# Changing a nanobody against a MoaD/ThiS family protein

The target is a MoaD/ThiS family protein from Bacillota, possibly a single domain of it: MQVRVKPVSYLKKYLPEGEKVMVKELTAPVTVAELLALCGFPEELQPLVTVNGRRKKLDYRVADGDEILIAPPAAGG

The starting nanobody, numbered sequentially along its chain: QVQLQESGGGLVQPGGSLRLSCAASGTTISTNGMGWYRQAPGKERELVASILSSGEKNYAESVEGRFTISRDNVKNTLYLQMNSLKPEDTAMYYCRDFITRSWGQGTQVTVSS

Predicted starting complex, target first:
């Protein structure tokens, strides 16, 4: 299965050079928390996450073809 | 309260092996994704191995084929078997629970002749 991860704002610095999204190949559904770890975001990051435009929590399991947006925390934190 | 305690580090010669352990309490590692990270002097902490809630295992390219992550659900303990150790593997090693975002205190691995 494949998912697309789009970091925005200052989190774009974690994208591979020249890329606008990260494409992740997975053998099974994973949680948002697991996906963040696999993508190499800072371990202290507490991001706002949407999946296909809807806000989701860290324990949400992604599905094939999902588009995940990762944004900085709303509290500036 | 989630607590993670790493152990099993030490000094080893190149080519040697170590097995790290991470004893967990206050969380159930069989239902969470877990990972091993390392931080070498002057470098940022990096993910070296993970075992996802699905059971899928992932490794950093630099350790693939040499390290094996596993867990014991009865003992609620995460392991990292490190074989064919190299000086570049020298680092403080940490375990992490991806759901609770908890860290252990770390165990030092030093690979030197």
């Amino acid at each position: 299965m494949q998912v697309r991860v789009k970091p925005v704002s200052y989190l774009k610095k974690y994208l591979p050079e020249g890329e606008k999204v990260m494409v992740k190949e997975l053998t099974a559904p994973v949680t948002v928390a697991e996906l963040l770890a696999l993508c190499g975001f800072p371990e202290e990051l507490q991001p706002l996450v949407t999946v296909n435009g809807r806000r989701k929590k860290l324990d949400y399991r992604v599905a094939d073809g999902d588009e995940i947006l990762i944004a900085p925390p709303a509290a500036g934190g | 309260q989630v607590q993670l305690q790493e152990s099993g580090g030490g000094l080893v010669q190149p080519g040697g092996s170590l097995r790290l352990s991470c004893a967990a309490s206050g969380t159930t590692i069989s239902t969470n994704g877990m990972g091993w990270y390392r931080q070498a002097p002057g470098k940022e902490r990096e993910l070296v191995a993970s075992i996802l809630s699905s059971g899928e295992k992932n490794y950093a390219e630099s350790v693939e084929g040499r390290f094996t992550i596993s867990r014991d659900n009865v003992k609620n303990t995460l392991y990292l078997q490190m074989n064919s150790l190299k000086p570049e593997d020298t680092a403080m090693y940490y375990c992490r629970d991806f759901i609770t975002r908890s860290w252990g205190q770390g165990t030092q691995v030093t690979v030197s002749s």

All structures and binding effects described here are computed, and none has been measured.

1. N58S, in CDR2, leaves computed binding about the same. The starting design has no reliable placement on the target, so there are no old contacts to compare, and the new serine only grazes the target's Leu38. The starting design remains the template.

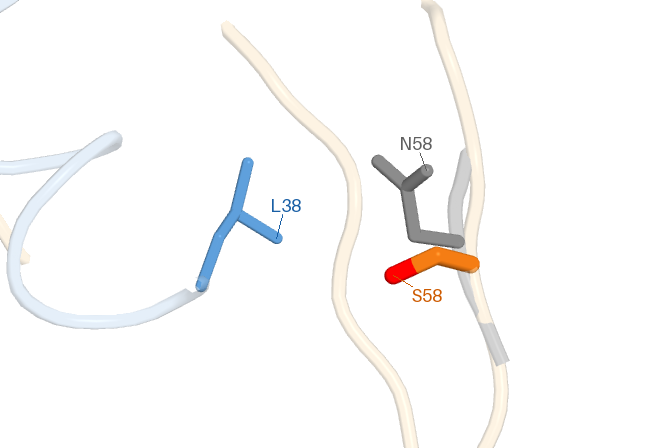
N58S beside the target's Leu38, with the old side chain in gray, the new one in orange and target residues in blue. Here and below, any dashes link polar atoms that lie close in one sampled model; the text follows the consensus of the predictions, so the two can differ.

2. S54V/R101V is disfavored by the calculation. It replaces a hydroxyl in CDR2 and a positive charge in CDR3 with hydrophobic side chains. Neither this mutant nor the template docks convincingly, so contacts cannot explain the loss, and the pair is dropped.

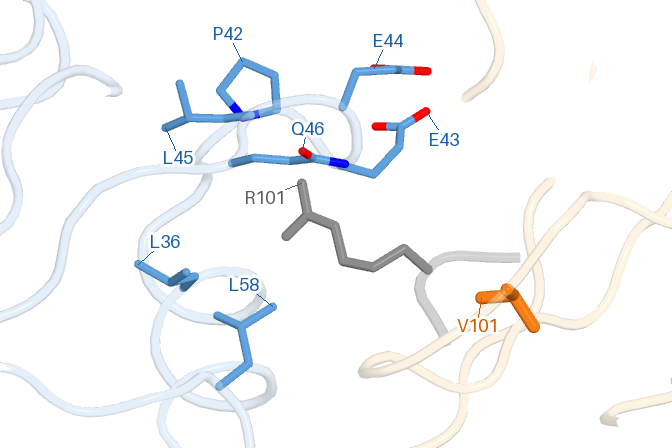
R101V with the target's Leu36, Pro42 to Gln46 and Leu58.

3. With L52I/S53R, computed binding goes down. These CDR2 changes move a branch point next to the backbone and put a long, charged side chain in place of a small one. The binding position is still uncertain, and neither change can be singled out. The template stays.

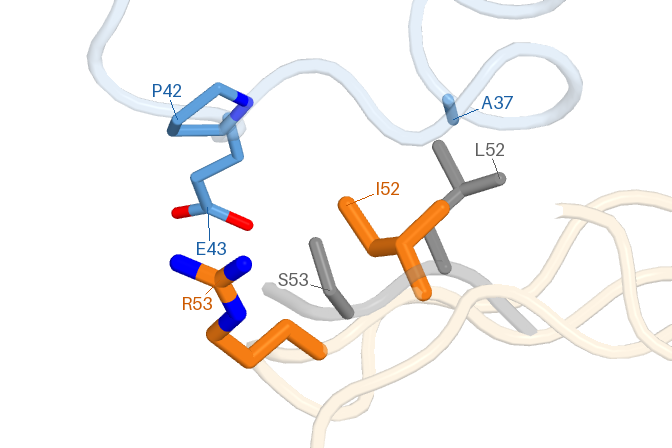
L52I/S53R with the target's Ala37, Pro42 and Glu43, the old binder laid onto the new pose.

4. E56D/N58S is a predicted gain and becomes the template. The nanobody now has a defined position: its Asp56 rests against the target's loop residue Thr27 and hydrogen-bonds to both its backbone and its side chain. Ser58 again just brushes the target's Leu38. Since N58S alone made little difference, E56D is the likely source of the gain, perhaps because the shorter acid holds its carboxylate at a better distance.

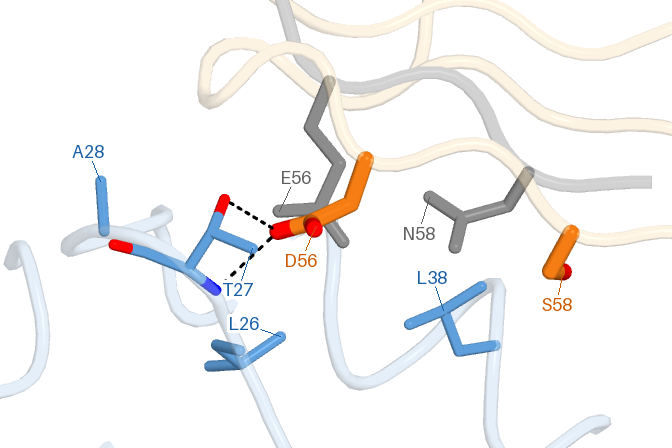
E56D/N58S with the target's Leu26, Thr27, Ala28 and Leu38.

5. T31V/N32K, in CDR1, underperforms badly in silico. In the template, the binder's Thr31 backbone hydrogen-bonds to the target's Arg61, and its Asn32 lightly touches the target's Glu34. The rejected mutant has no dependable placement. Valine has the same backbone groups as threonine, so the cause may be an altered loop shape or the long lysine.

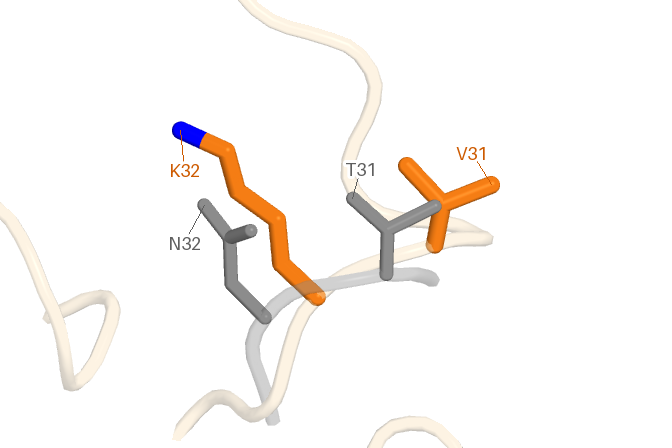
T31V/N32K, with no target residue close enough to be drawn.

6. S58V is predicted to be harmful and is dropped. Valine presses more fully against the target's Leu38 than serine does, and the binder's Leu47 and Ile99 pick up contacts. However, CDR2 loses Leu52's contact with target Val30, Ser54's with target Ala28, and Asp56's hydrogen bond to the target's Thr27 backbone. The extra hydrophobic contact seems to come at the cost of CDR2's fit.

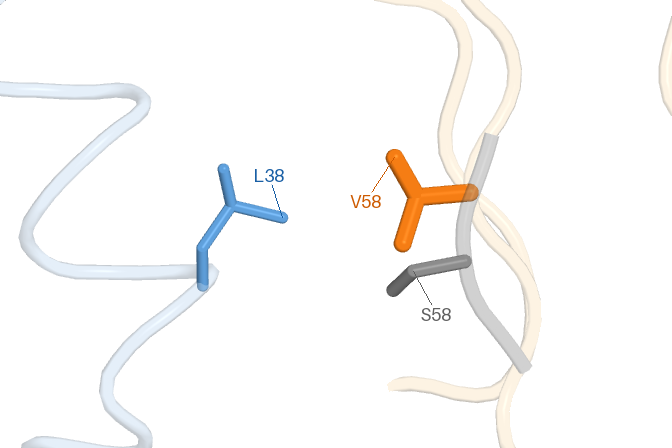
S58V next to the target's Leu38.

7. Computed binding falls sharply with D56M. Methionine cannot reproduce the aspartate's hydrogen bonds to the target's Thr27, and the nanobody no longer settles in a clear position. This suggests that the polar contact anchors CDR2, and Asp56 stays.

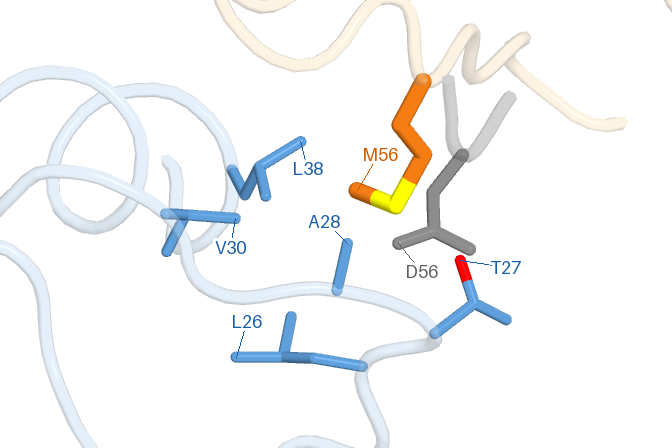
D56M with the target's Leu26, Thr27, Ala28, Val30 and Leu38.

8. L52H is a large predicted loss. The template's Leu52 nestles against the target's Val30 and the helix residues Glu34 and Leu38, whereas the mutant cannot be placed reliably. A flat, polar ring probably fits this largely hydrophobic spot poorly, and the leucine is kept.

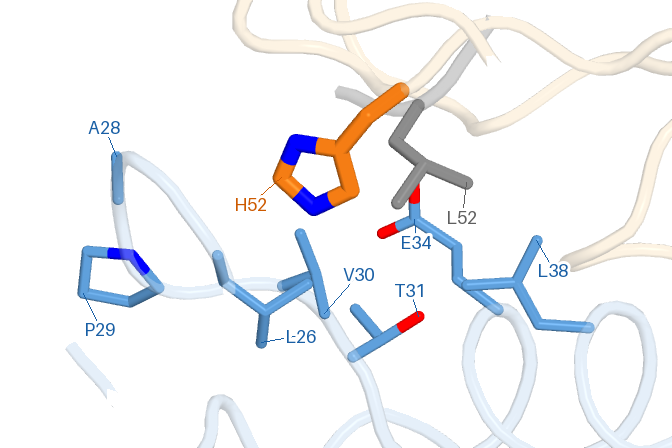
L52H near the target's Val30, Glu34 and Leu38, the mutant laid onto the earlier design's pose.

9. The calculation disfavors S58T, so the template is unchanged. Threonine keeps the hydroxyl and makes fuller contact with the target's Leu38, which does not itself explain a loss. Like valine, it branches right next to the backbone, a shape this position may tolerate poorly.

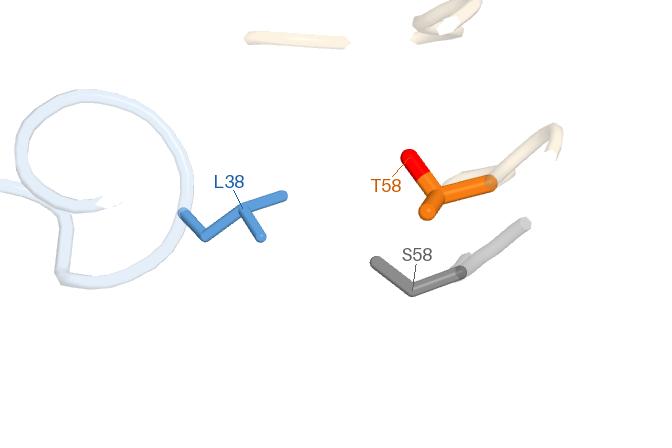
S58T next to the target's Leu38.

10. F98L, in CDR3, outperforms the template in silico and replaces it. Leucine lies against the same target helix residues as phenylalanine, Glu34 and Ala37, and the binder's Ile99 now reaches Glu34 too. The gain comes even though the target's Glu43 loses its contact with binder Tyr37 and its salt bridge with binder Arg96. A smaller side chain may let CDR3 sit more snugly on the helix.

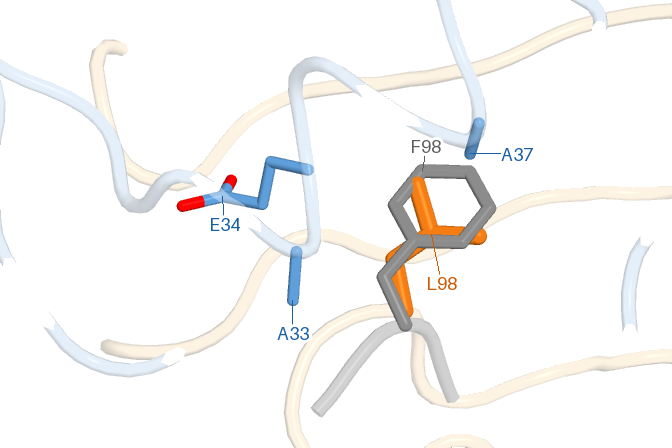
F98L with the target's Ala33, Glu34 and Ala37.

11. L98I is strongly disfavored by the calculation and is discarded. Isoleucine keeps the contacts with target Glu34 and Ala37 and adds target Ala33, but the binder's Arg96 loses its hydrogen bond to the target's Glu43 backbone. The two side chains are isomers, so shape is the likely issue: branching near the backbone may shift CDR3.

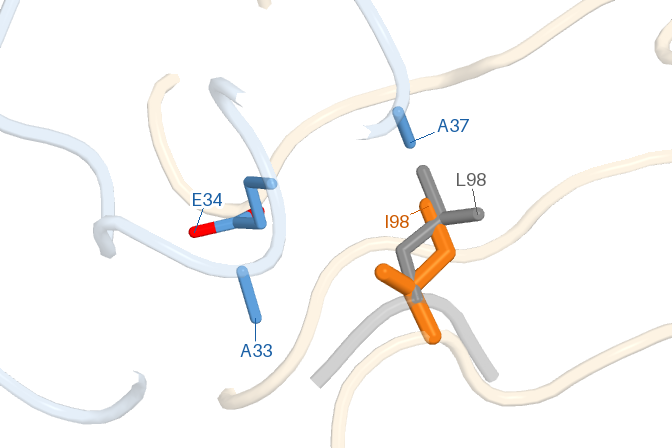
L98I with the target's Ala33, Glu34 and Ala37.

12. S58E is predicted to be harmless but no help, and Ser58 stays. Glutamate leans on the target's Leu38 and binder Arg45 gains contact with target Glu43, while the backbone of binder Gly33 loses its hydrogen bond to target Glu34. Position 58 thus accepts a longer side chain, consistent with early branching being the trouble for valine and threonine.

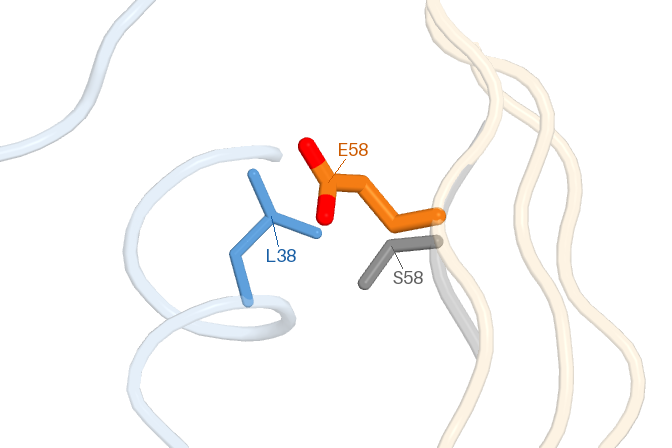
S58E next to the target's Leu38.

13. With D56M/R101Q, computed binding drops steeply. The template's Asp56 touches target Leu26 and hydrogen-bonds to target Thr27, while its Arg101 bonds to the backbone of target Glu43 and Leu45 and lies against target Leu58. The mutant has no trustworthy placement and is set aside. D56M alone was very costly on the previous template, so little can be concluded about R101Q.

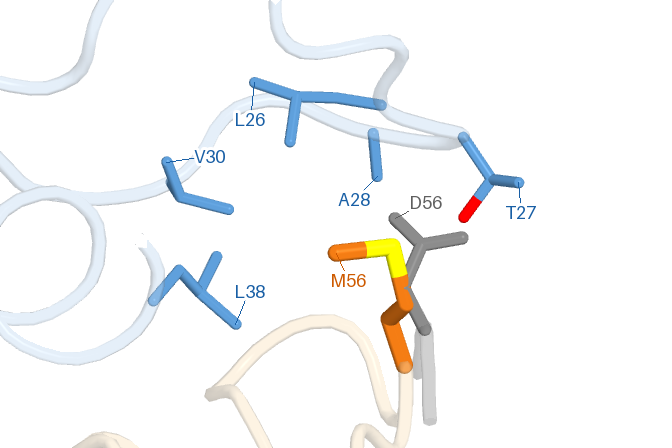
D56M with the target's Leu26, Thr27, Ala28, Val30 and Leu38.

14. G33D/L52M is predicted to be very harmful and is not kept. The binder's Gly33 in CDR1 makes a backbone hydrogen bond to target Glu34, and its Leu52 rests on target Val30, but the mutant's position is unresolved. An aspartate could crowd and repel Glu34, although this pair cannot separate that effect from the methionine's.

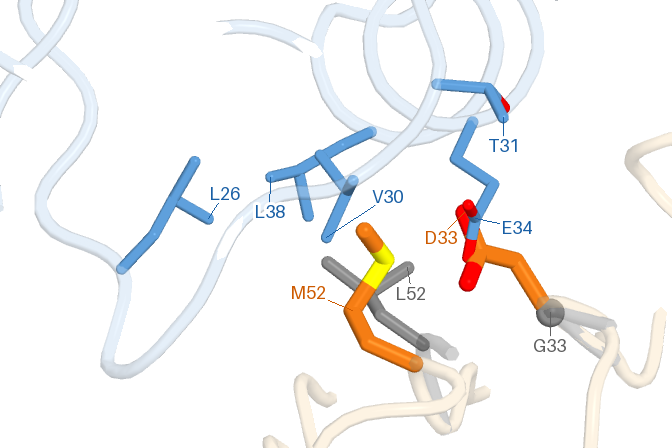
G33D/L52M near the target's Val30, Glu34 and Leu38, the mutant laid onto the earlier design's pose.

15. S54G underperforms in silico, leaving the template in place. Serine sits against the target's Ala28, whereas glycine only skims the target loop from Thr27 to Val30, and binder Asp56 loses contact with target Leu26. Removing the side chain probably loosens this part of CDR2.

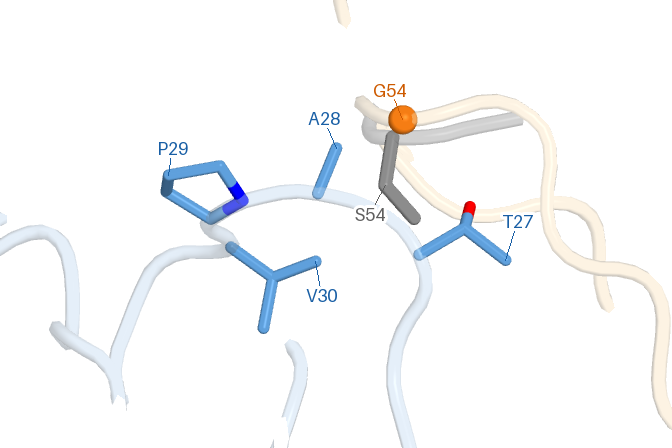
S54G with the target's Thr27, Ala28, Pro29 and Val30.

16. L52M on its own is a large predicted loss, and Leu52 stays. Methionine keeps the contact with target Val30 and adds one with target Glu34, so the contacts do not account for the result. Taken with histidine, it suggests that leucine's particular shape matters. It also means that the loss with G33D/L52M need not come from the aspartate.

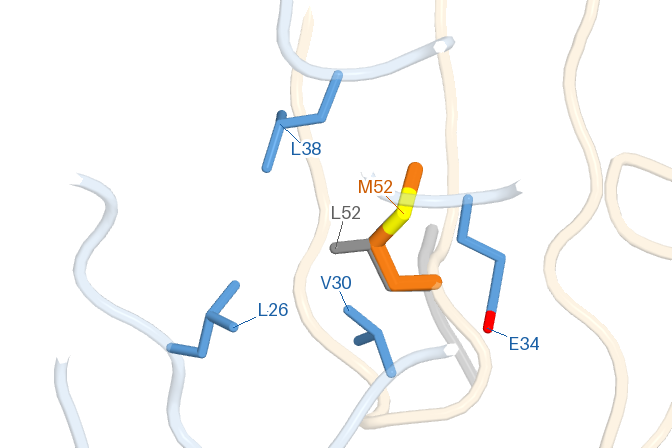
L52M with the target's Leu26, Val30, Glu34 and Leu38.

17. Computed binding goes down with R101K, which is dropped. Lysine keeps the charge but loses arginine's hydrogen bonds to the backbone of target Glu43 and Leu45, and only brushes target Leu58. The binder's Arg96 also loses its hold on Glu43. Arginine's broad guanidinium group, with several hydrogen-bond donors, appears to offer something that charge alone does not.

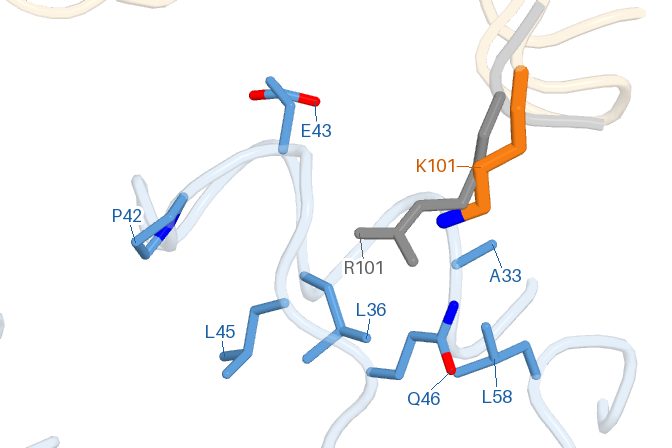
R101K with target residues including Glu43, Leu45 and Leu58.

18. I99D, in CDR3, is strongly favored by the calculation and becomes the template. Isoleucine merely lies against the target's Thr31 and Glu34. Aspartate hydrogen-bonds to that threonine and still touches Glu34, and the framework's Tyr37 regains contact with target Glu43. The new polar contact seems to outweigh the cost of placing an acid close to Glu34's like charge.

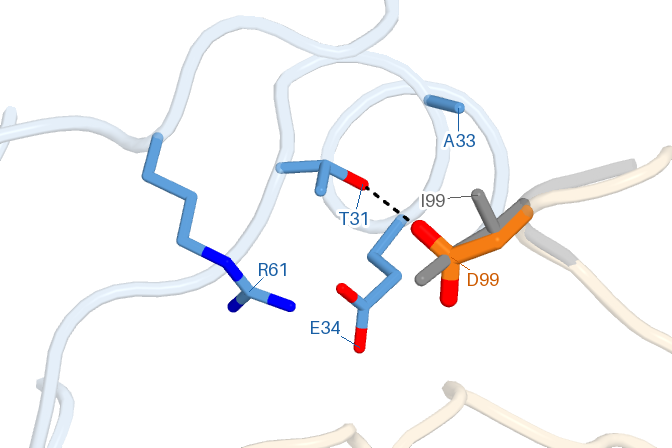
I99D with the target's Thr31, Ala33, Glu34 and Arg61.

19. S53T, in CDR2, is a predicted loss and is not adopted. Serine hydrogen-bonds to the target's Glu34 through both backbone and side chain, and also to the target's Arg61. Threonine keeps the bonds to Glu34 and, along with binder Leu52, presses against that residue, but the link to Arg61 disappears. The added methyl may turn the hydroxyl away from the arginine.

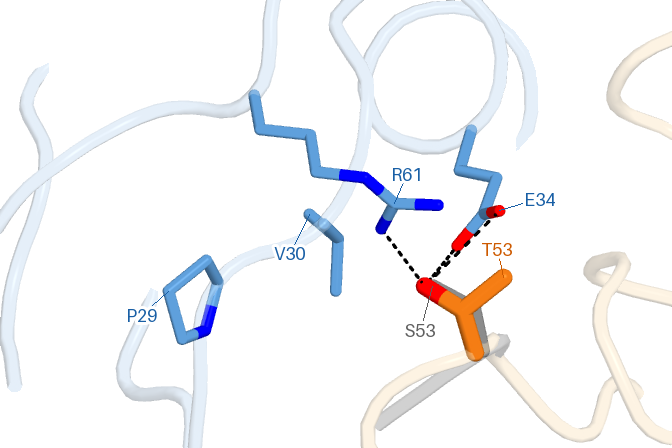
S53T with the target's Pro29, Val30, Glu34 and Arg61.

The best design carries E56D/N58S/F98L/I99D and far outperforms the start in silico, with a confidently predicted interface: QVQLQESGGGLVQPGGSLRLSCAASGTTISTNGMGWYRQAPGKERELVASILSSGDKSYAESVEGRFTISRDNVKNTLYLQMNSLKPEDTAMYYCRDLDTRSWGQGTQVTVSS

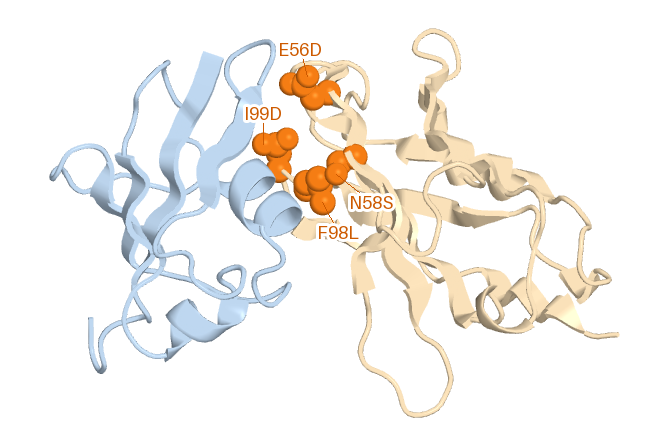
The whole final complex, with the target in pale blue, the binder in pale orange and the side chains that differ from the start as orange spheres.

Against this target, the predictions favor compact polar side chains at both ends of the target loop from Thr27 to Thr31: an aspartate at binder position 56 to bond with Thr27, and another at 99 to bond with Thr31. Along that loop, they favor Ser54 against target Ala28 and Leu52 against target Val30.

The target's helix residue Glu34 is the hub of the modelled interface. It takes hydrogen bonds from the binder's Gly33 backbone and from Ser53, which also reaches target Arg61, while binder Leu98 covers Glu34 and Ala37. On the target's Glu43 to Leu45 loop, the predictions favor arginine at binder position 101 for backbone hydrogen bonding. The binder's Arg96, Tyr37 and Trp103 also engage this loop, with Arg96 forming a salt bridge to Glu44, but none of them is varied here.

The calculations argue against methionine at binder position 56, histidine or methionine at 52, glycine at 54 and lysine at 101. They also disfavor side chains that branch next to the backbone at 53, 58 and 98, even where these add contacts. Extra contact with the target's Leu38 brings no predicted benefit, so serine is enough at position 58.